Student: Which surface does this minibinder cover on its target, a bacterial DUF1858 domain-containing protein?

Target: METLEDYLNRGIKEIIDSHPQVMDILNDYGIGCGACDVGTCLLKDIVSLHPISKEQEQALMNRIAAVL

Starting binder: SPEERREKRRLIREVKRKLEEAKRVVEEARKRGADPDKVKMGEHLISELEGLLRKIEESPELNLEQLRLVIRALDRIIELFRN

Predicted structure:
């Protein structure tokens, strides 16, 4: 069984292709269409480069983990 | 307070300085032939942060925490794209 940690180092396109709900979750935190266009960029990088608080980042990561 | 308004102005200047640096390191990465997806992500993020700064400048609210988060994001972008 793959975990959030396993997915943090995967390209965002691969993740969204296999788990489309992740795009909606990212959108809820203001991480939008640019993520789709940057398909080989890692999930961890896309999340960490946005100006969201640590609390928002943790909530975001928890939501992603729940649909993986 | 007058002190908080001065801090807001200071943070805005810092954001503007870091936006210039971020643009430079992303362009340098493009010239080195860095991954096009990574460069595109950097350009997109810079554009989004510029938009957010404009909203903060136009707002009567202080937004000090948001400005600090923007600075943190810019520092991460600069580090990711530095040689």
């Amino acid at each position: 069984m793959e975990t959030l940690e396993d997915y943090l180092n995967r390209g965002i396109k691969e993740i969204i292709d296999s788990h489309p709900q992740v795009m909606d979750i990212l959108n809820d935190y203001g991480i939008g269409c640019g993520a789709c266009d940057v398909g080989t960029c890692l999930l961890k990088d896309i999340v960490s480069l946005h100006p969201i608080s640590k609390e928002q980042e943790q909530a975001l990561m928890n939501r992603i983990a729940a649909v993986l | 307070s007058p002190e908080e308004r001065r801090e807001k102005r200071r943070l805005i200047r810092e954001v503007k300085r870091k936006l210039e640096e971020a643009k430079r390191v992303v362009e340098e990465a493009r010239k080195r032939g860095a991954d096009p997806d990574k460069v595109k992500m950097g350009e997109h993020l810079i554009s989004e942060l510029e938009g957010l700064l404009r909203k903060i400048e136009e707002s009567p609210e202080l937004n000090l925490e948001q400005l600090r988060l923007v600075i943190r994001a810019l520092d991460r972008i600069i580090e990711l794209f530095r040689n």

Tutor: Its second and third helices lie across a patch of short helices and loops, running from the target's V38, G39 and T40 through I46 and L49 to P51, I52 and S53. All structures and outcomes here are computed, not measured.

Student: The binder's V70, in helix 3, grazes target P51. What does V70W do?

Tutor: The modelled interface deteriorates, and the binder has no reliable placement. Tryptophan may be too bulky in these surroundings. The starting design remains our reference, the best so far.

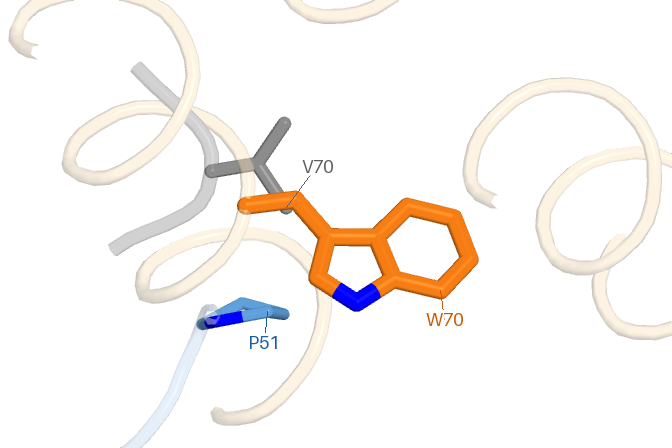
V70W near target P51, with the old side chain gray, the new one orange and target residues blue. Throughout, dashed lines are the polar contacts of just the one model drawn; the text goes by what most predictions agree on, which may be fewer bonds.

Student: And L45I, in helix 2, where leucine rests against target L49 and H50?

Tutor: The modelled interface improves, so this mutant becomes the reference. Isoleucine keeps the same partners; its branching may fit them better, though the contacts show no difference.

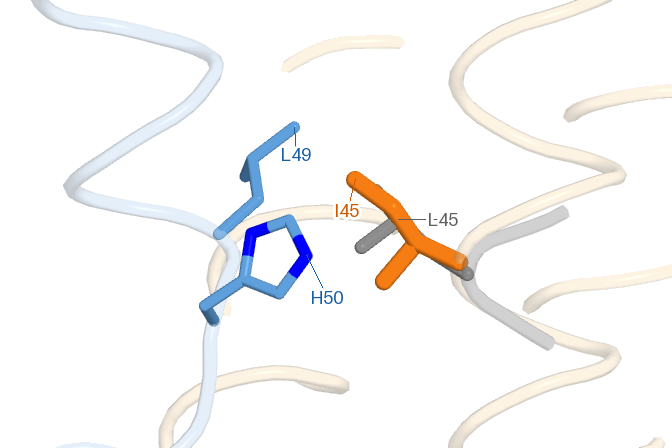
L45I beside target L49 and H50.

Student: Next come L49F and R76T. Binder L49 touches target P51, while R76 lies against target S48 and hydrogen-bonds to its backbone.

Tutor: The modelled interface deteriorates sharply, with no dependable pose. Threonine probably cannot reach that backbone, but the bigger phenylalanine could also be responsible.

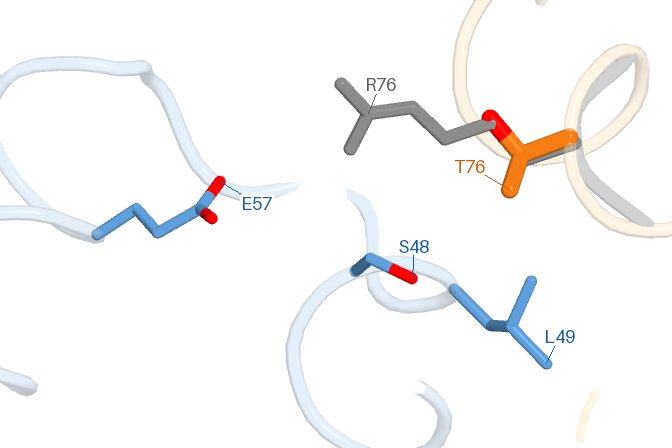
R76T overlaid on the earlier pose, with target S48, L49 and E57.

Student: What about V70W now that I45 is present? Valine still just brushes target P51.

Tutor: This time the modelled interface deteriorates badly. The pose is again uncertain, so I45 evidently does not help accommodate the ring.

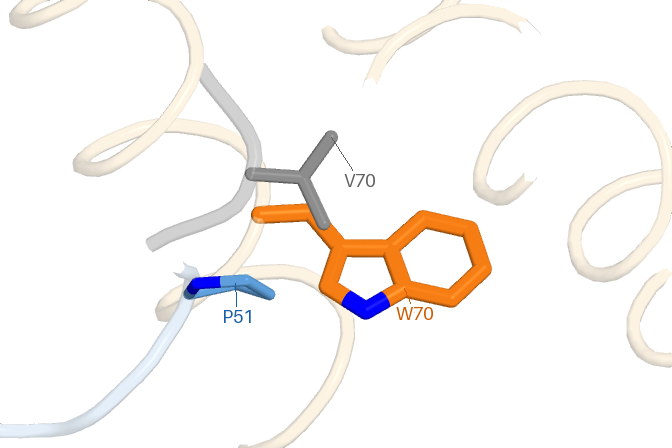
V70W next to target P51.

Student: Take D35K with L52A. The binder's loop residue D35 hydrogen-bonds to target T40, and its L52 skims target P51.

Tutor: The modelled interface deteriorates. Neither replacement keeps a steady contact. Lysine cannot accept a hydrogen bond as aspartate does, which may matter, though so may shortening the leucine.

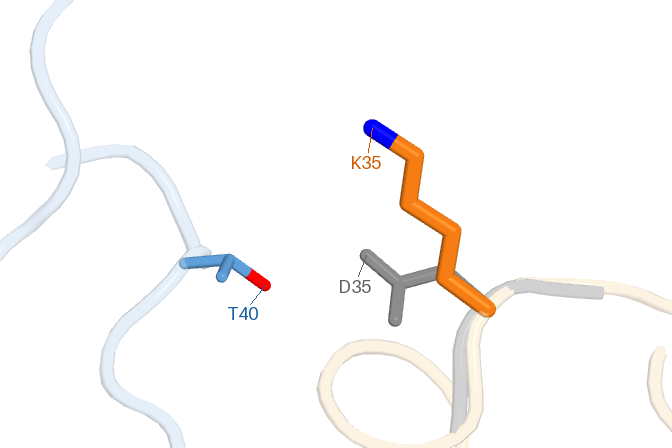
D35K near target T40.

Student: What does R76V do alone, replacing the arginine bonded to target S48's backbone?

Tutor: It makes the modelled interface deteriorate severely, leaving the placement unresolved. Valine is short and its side chain donates no hydrogen bond, suggesting that arginine's reach and polar tip matter.

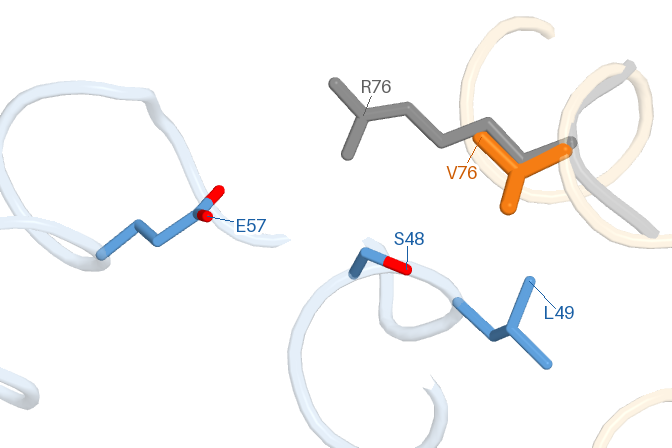
R76V overlaid on the earlier pose, with target S48, L49 and E57.

Student: And E48Q with L69Q? Binder E48 hydrogen-bonds to target H50, and L69 covers target P51, I52 and S53.

Tutor: Here the modelled interface deteriorates greatly. Q48 only grazes H50, and Q69 keeps P51 and I52 but loses S53. Either the missing bond or a polar amide on that largely nonpolar spot could explain it.

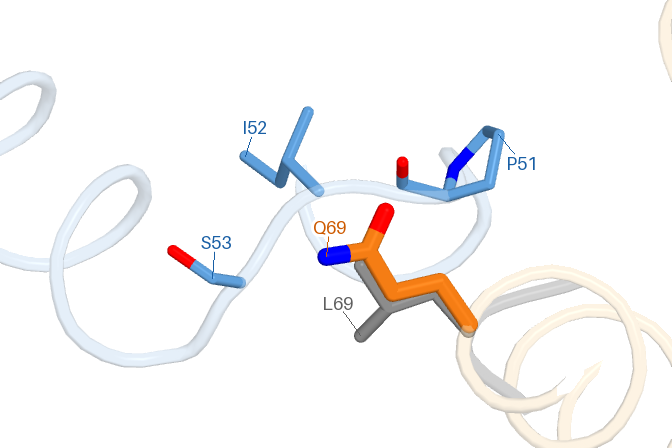
L69Q against target P51, I52 and S53.

Student: Consider D37Y with R76W. Binder D37 touches target V38 and hydrogen-bonds to the G39 and T40 backbone and T40's side chain; R76 holds target S48.

Tutor: The modelled interface deteriorates heavily, and no trustworthy pose emerges. Large rings replace two polar anchors, probably disrupting their bonds, but the effects cannot be separated.

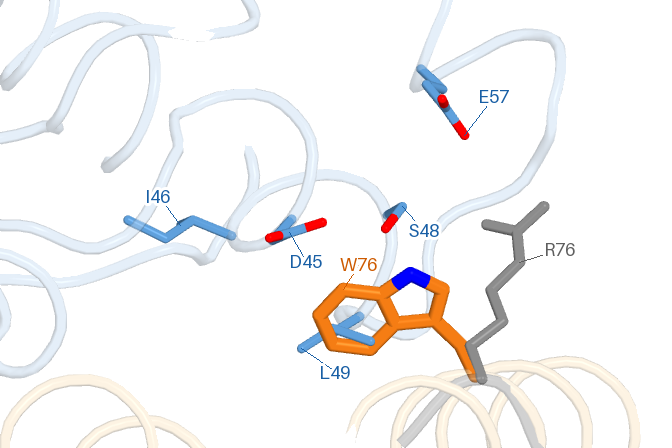
R76W overlaid on the earlier pose, with target D45, I46, S48, L49 and E57.

Student: Then K38M with A73S? Binder K38 hardly reaches target C41, and A73 sits against target P51.

Tutor: With these, the modelled interface improves, and both enter the reference. M38 settles against C41, while S73 keeps P51 and adds a hydrogen bond to target L49's backbone. Binder K40 also gains contact with target V38. Nonpolar packing and a well-placed hydroxyl could each contribute.

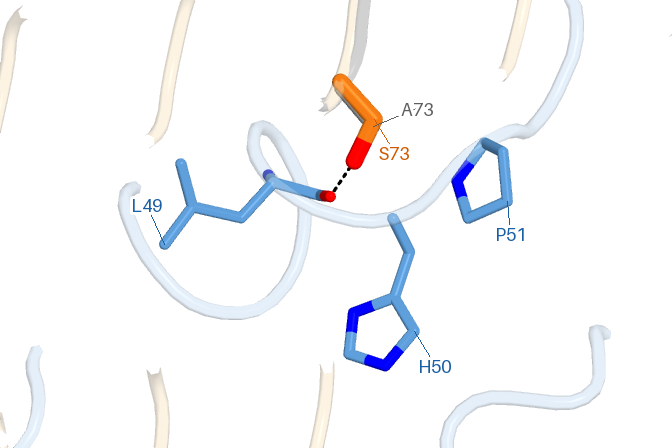
A73S beside target L49, H50 and P51.

Student: What about D37F alone, at the aspartate bonded to target G39 and T40?

Tutor: The modelled interface deteriorates steeply. Phenylalanine touches only target V38, and binder L80 loses contact with target D45. The ring cannot hydrogen-bond to the loop, which likely explains the drop.

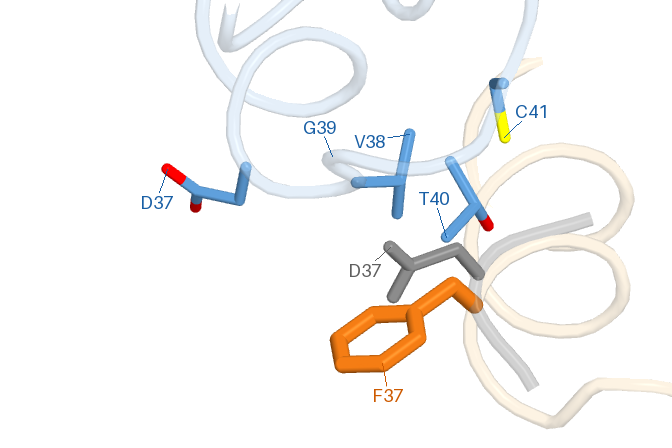
Binder mutation D37F with target D37, V38, G39, T40 and C41.

Student: And D37K with L69M? That changes the same aspartate and the leucine over target P51, I52 and S53.

Tutor: Again the modelled interface deteriorates drastically, without a credible pose. Lysine cannot accept bonds from backbone amides, a plausible cause, though methionine's share is unknown.

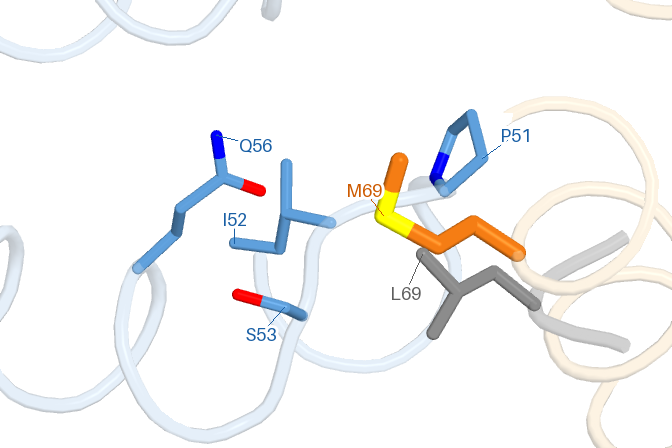
L69M with target P51, I52, S53 and Q56.

Student: Binder S73 bonds to target L49's backbone and touches P51. How does S73G fare?

Tutor: The modelled interface deteriorates a great deal, although binder R72 gains contact with target K54. Glycine only brushes target L49. It loses the hydroxyl and the packing, and may also loosen the helix.

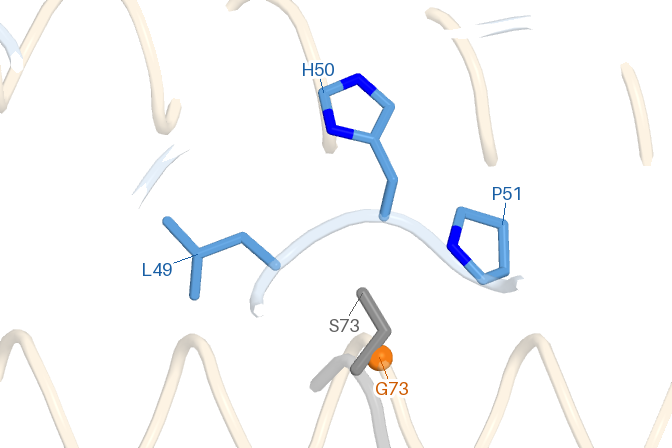
S73G near target L49, H50 and P51.

Student: Now D35S with R76Q, at the residues hydrogen-bonded to target T40 and S48 respectively?

Tutor: The modelled interface deteriorates sharply, and the pose becomes uncertain. Both replacements are polar but shorter and uncharged, so polarity alone may not suffice.

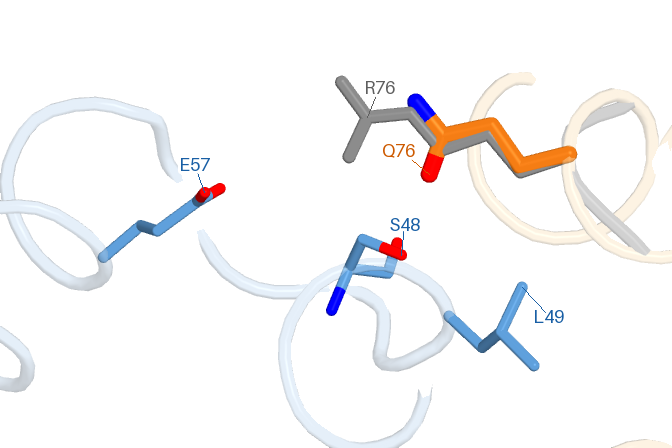
R76Q overlaid on the earlier pose, with target S48, L49 and E57.

Student: And D35N with V70W? D35 bonds to target T40, and V70 lightly touches target P51.

Tutor: The modelled interface improves, giving a new reference. N35 keeps the T40 bond, W70 lies against P51, and binder M38 gains target D45. Meanwhile binder M41 loses target L49, and binder L49 and L69 lose P51. Since V70W did harm twice before, asparagine or the intervening M38 and S73 may change how it fits; the contacts cannot say which.

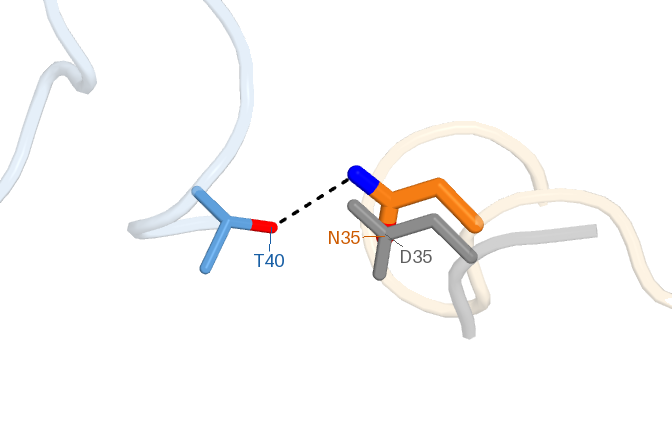
D35N beside target T40.

Student: What of S47A with L80K? Binder S47 has no lasting target contact, and L80 leans on target L49.

Tutor: Once more the modelled interface improves, and both are kept. K80 still touches target L49 and forms a salt bridge with target D45, a natural use of lysine's nonpolar stem and charged tip. A47 makes no steady contact but might stabilize its helix, so credit stays unassigned.

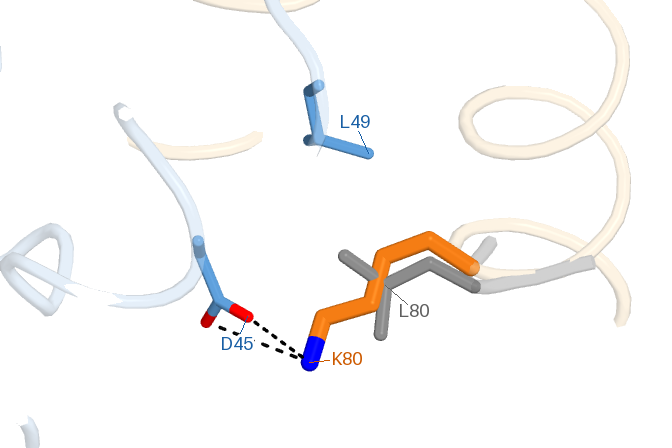
L80K with target D45 and L49.

Student: And E48A with S73L? Binder E48 now lacks a steady contact, while S73 meets target L49 and P51.

Tutor: The modelled interface deteriorates severely. The binder shifts, and neither new residue holds a contact. Binder K40 loses target D37, and L69 loses target I52 and S53. Leucine probably crowds the serine's niche, though E48A may contribute.

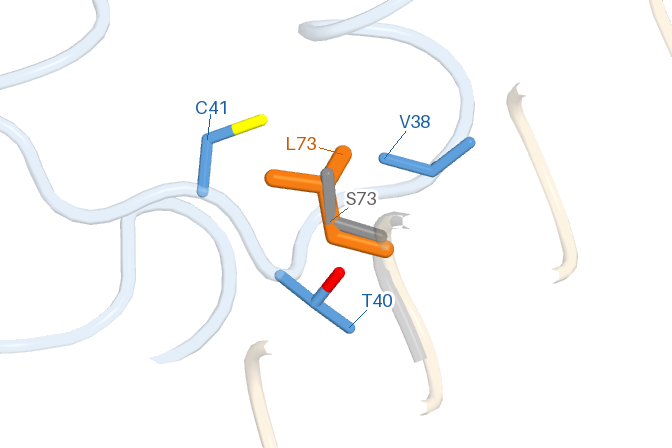
S73L with the old binder overlaid on the new pose, showing target V38, T40 and C41.

Student: Which design comes out best?

Tutor: The one carrying D35N, K38M, L45I, S47A, V70W, A73S and L80K. Its modelled interface improves greatly over the start and is confidently predicted.

Final binder: SPEERREKRRLIREVKRKLEEAKRVVEEARKRGANPDMVKMGEHIIAELEGLLRKIEESPELNLEQLRLWIRSLDRIIEKFRN

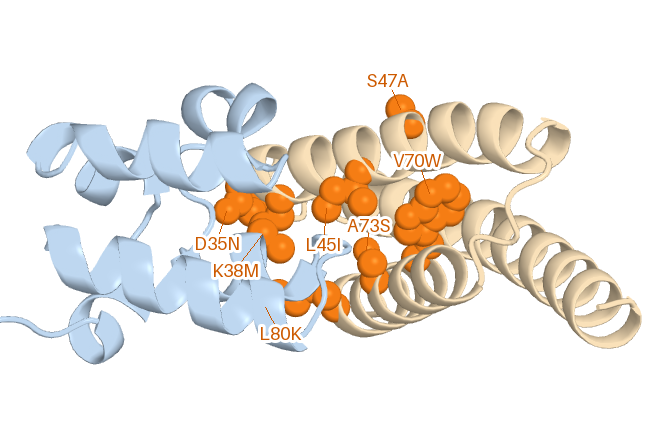
The final complex, with the target pale blue, the binder pale orange and changed side chains as orange spheres.

Student: So what does this target want?

Tutor: The predictions favor polar anchors around a nonpolar middle. On the binder, D37 accepts hydrogen bonds from the target's G39 and T40 loop, with N35 also bonding to T40. Arginines at 72 and 76 reach the backbone of target I52 and S48, and a small serine at 73 reaches that of target L49.

Binder M38, M41 and I45 cover the target's C41 to H50 stretch, while binder L49, L69 and W70 surround target P51 to S53. Binder K80 and R72 pair with target D45 and E57.

The predictions disfavor rings or lysine at binder position 37, replacing R76, and glycine or bulk at 73, although some of that evidence comes from paired mutations. Tryptophan at 70 is favored only in the later setting, alongside N35, M38 and S73.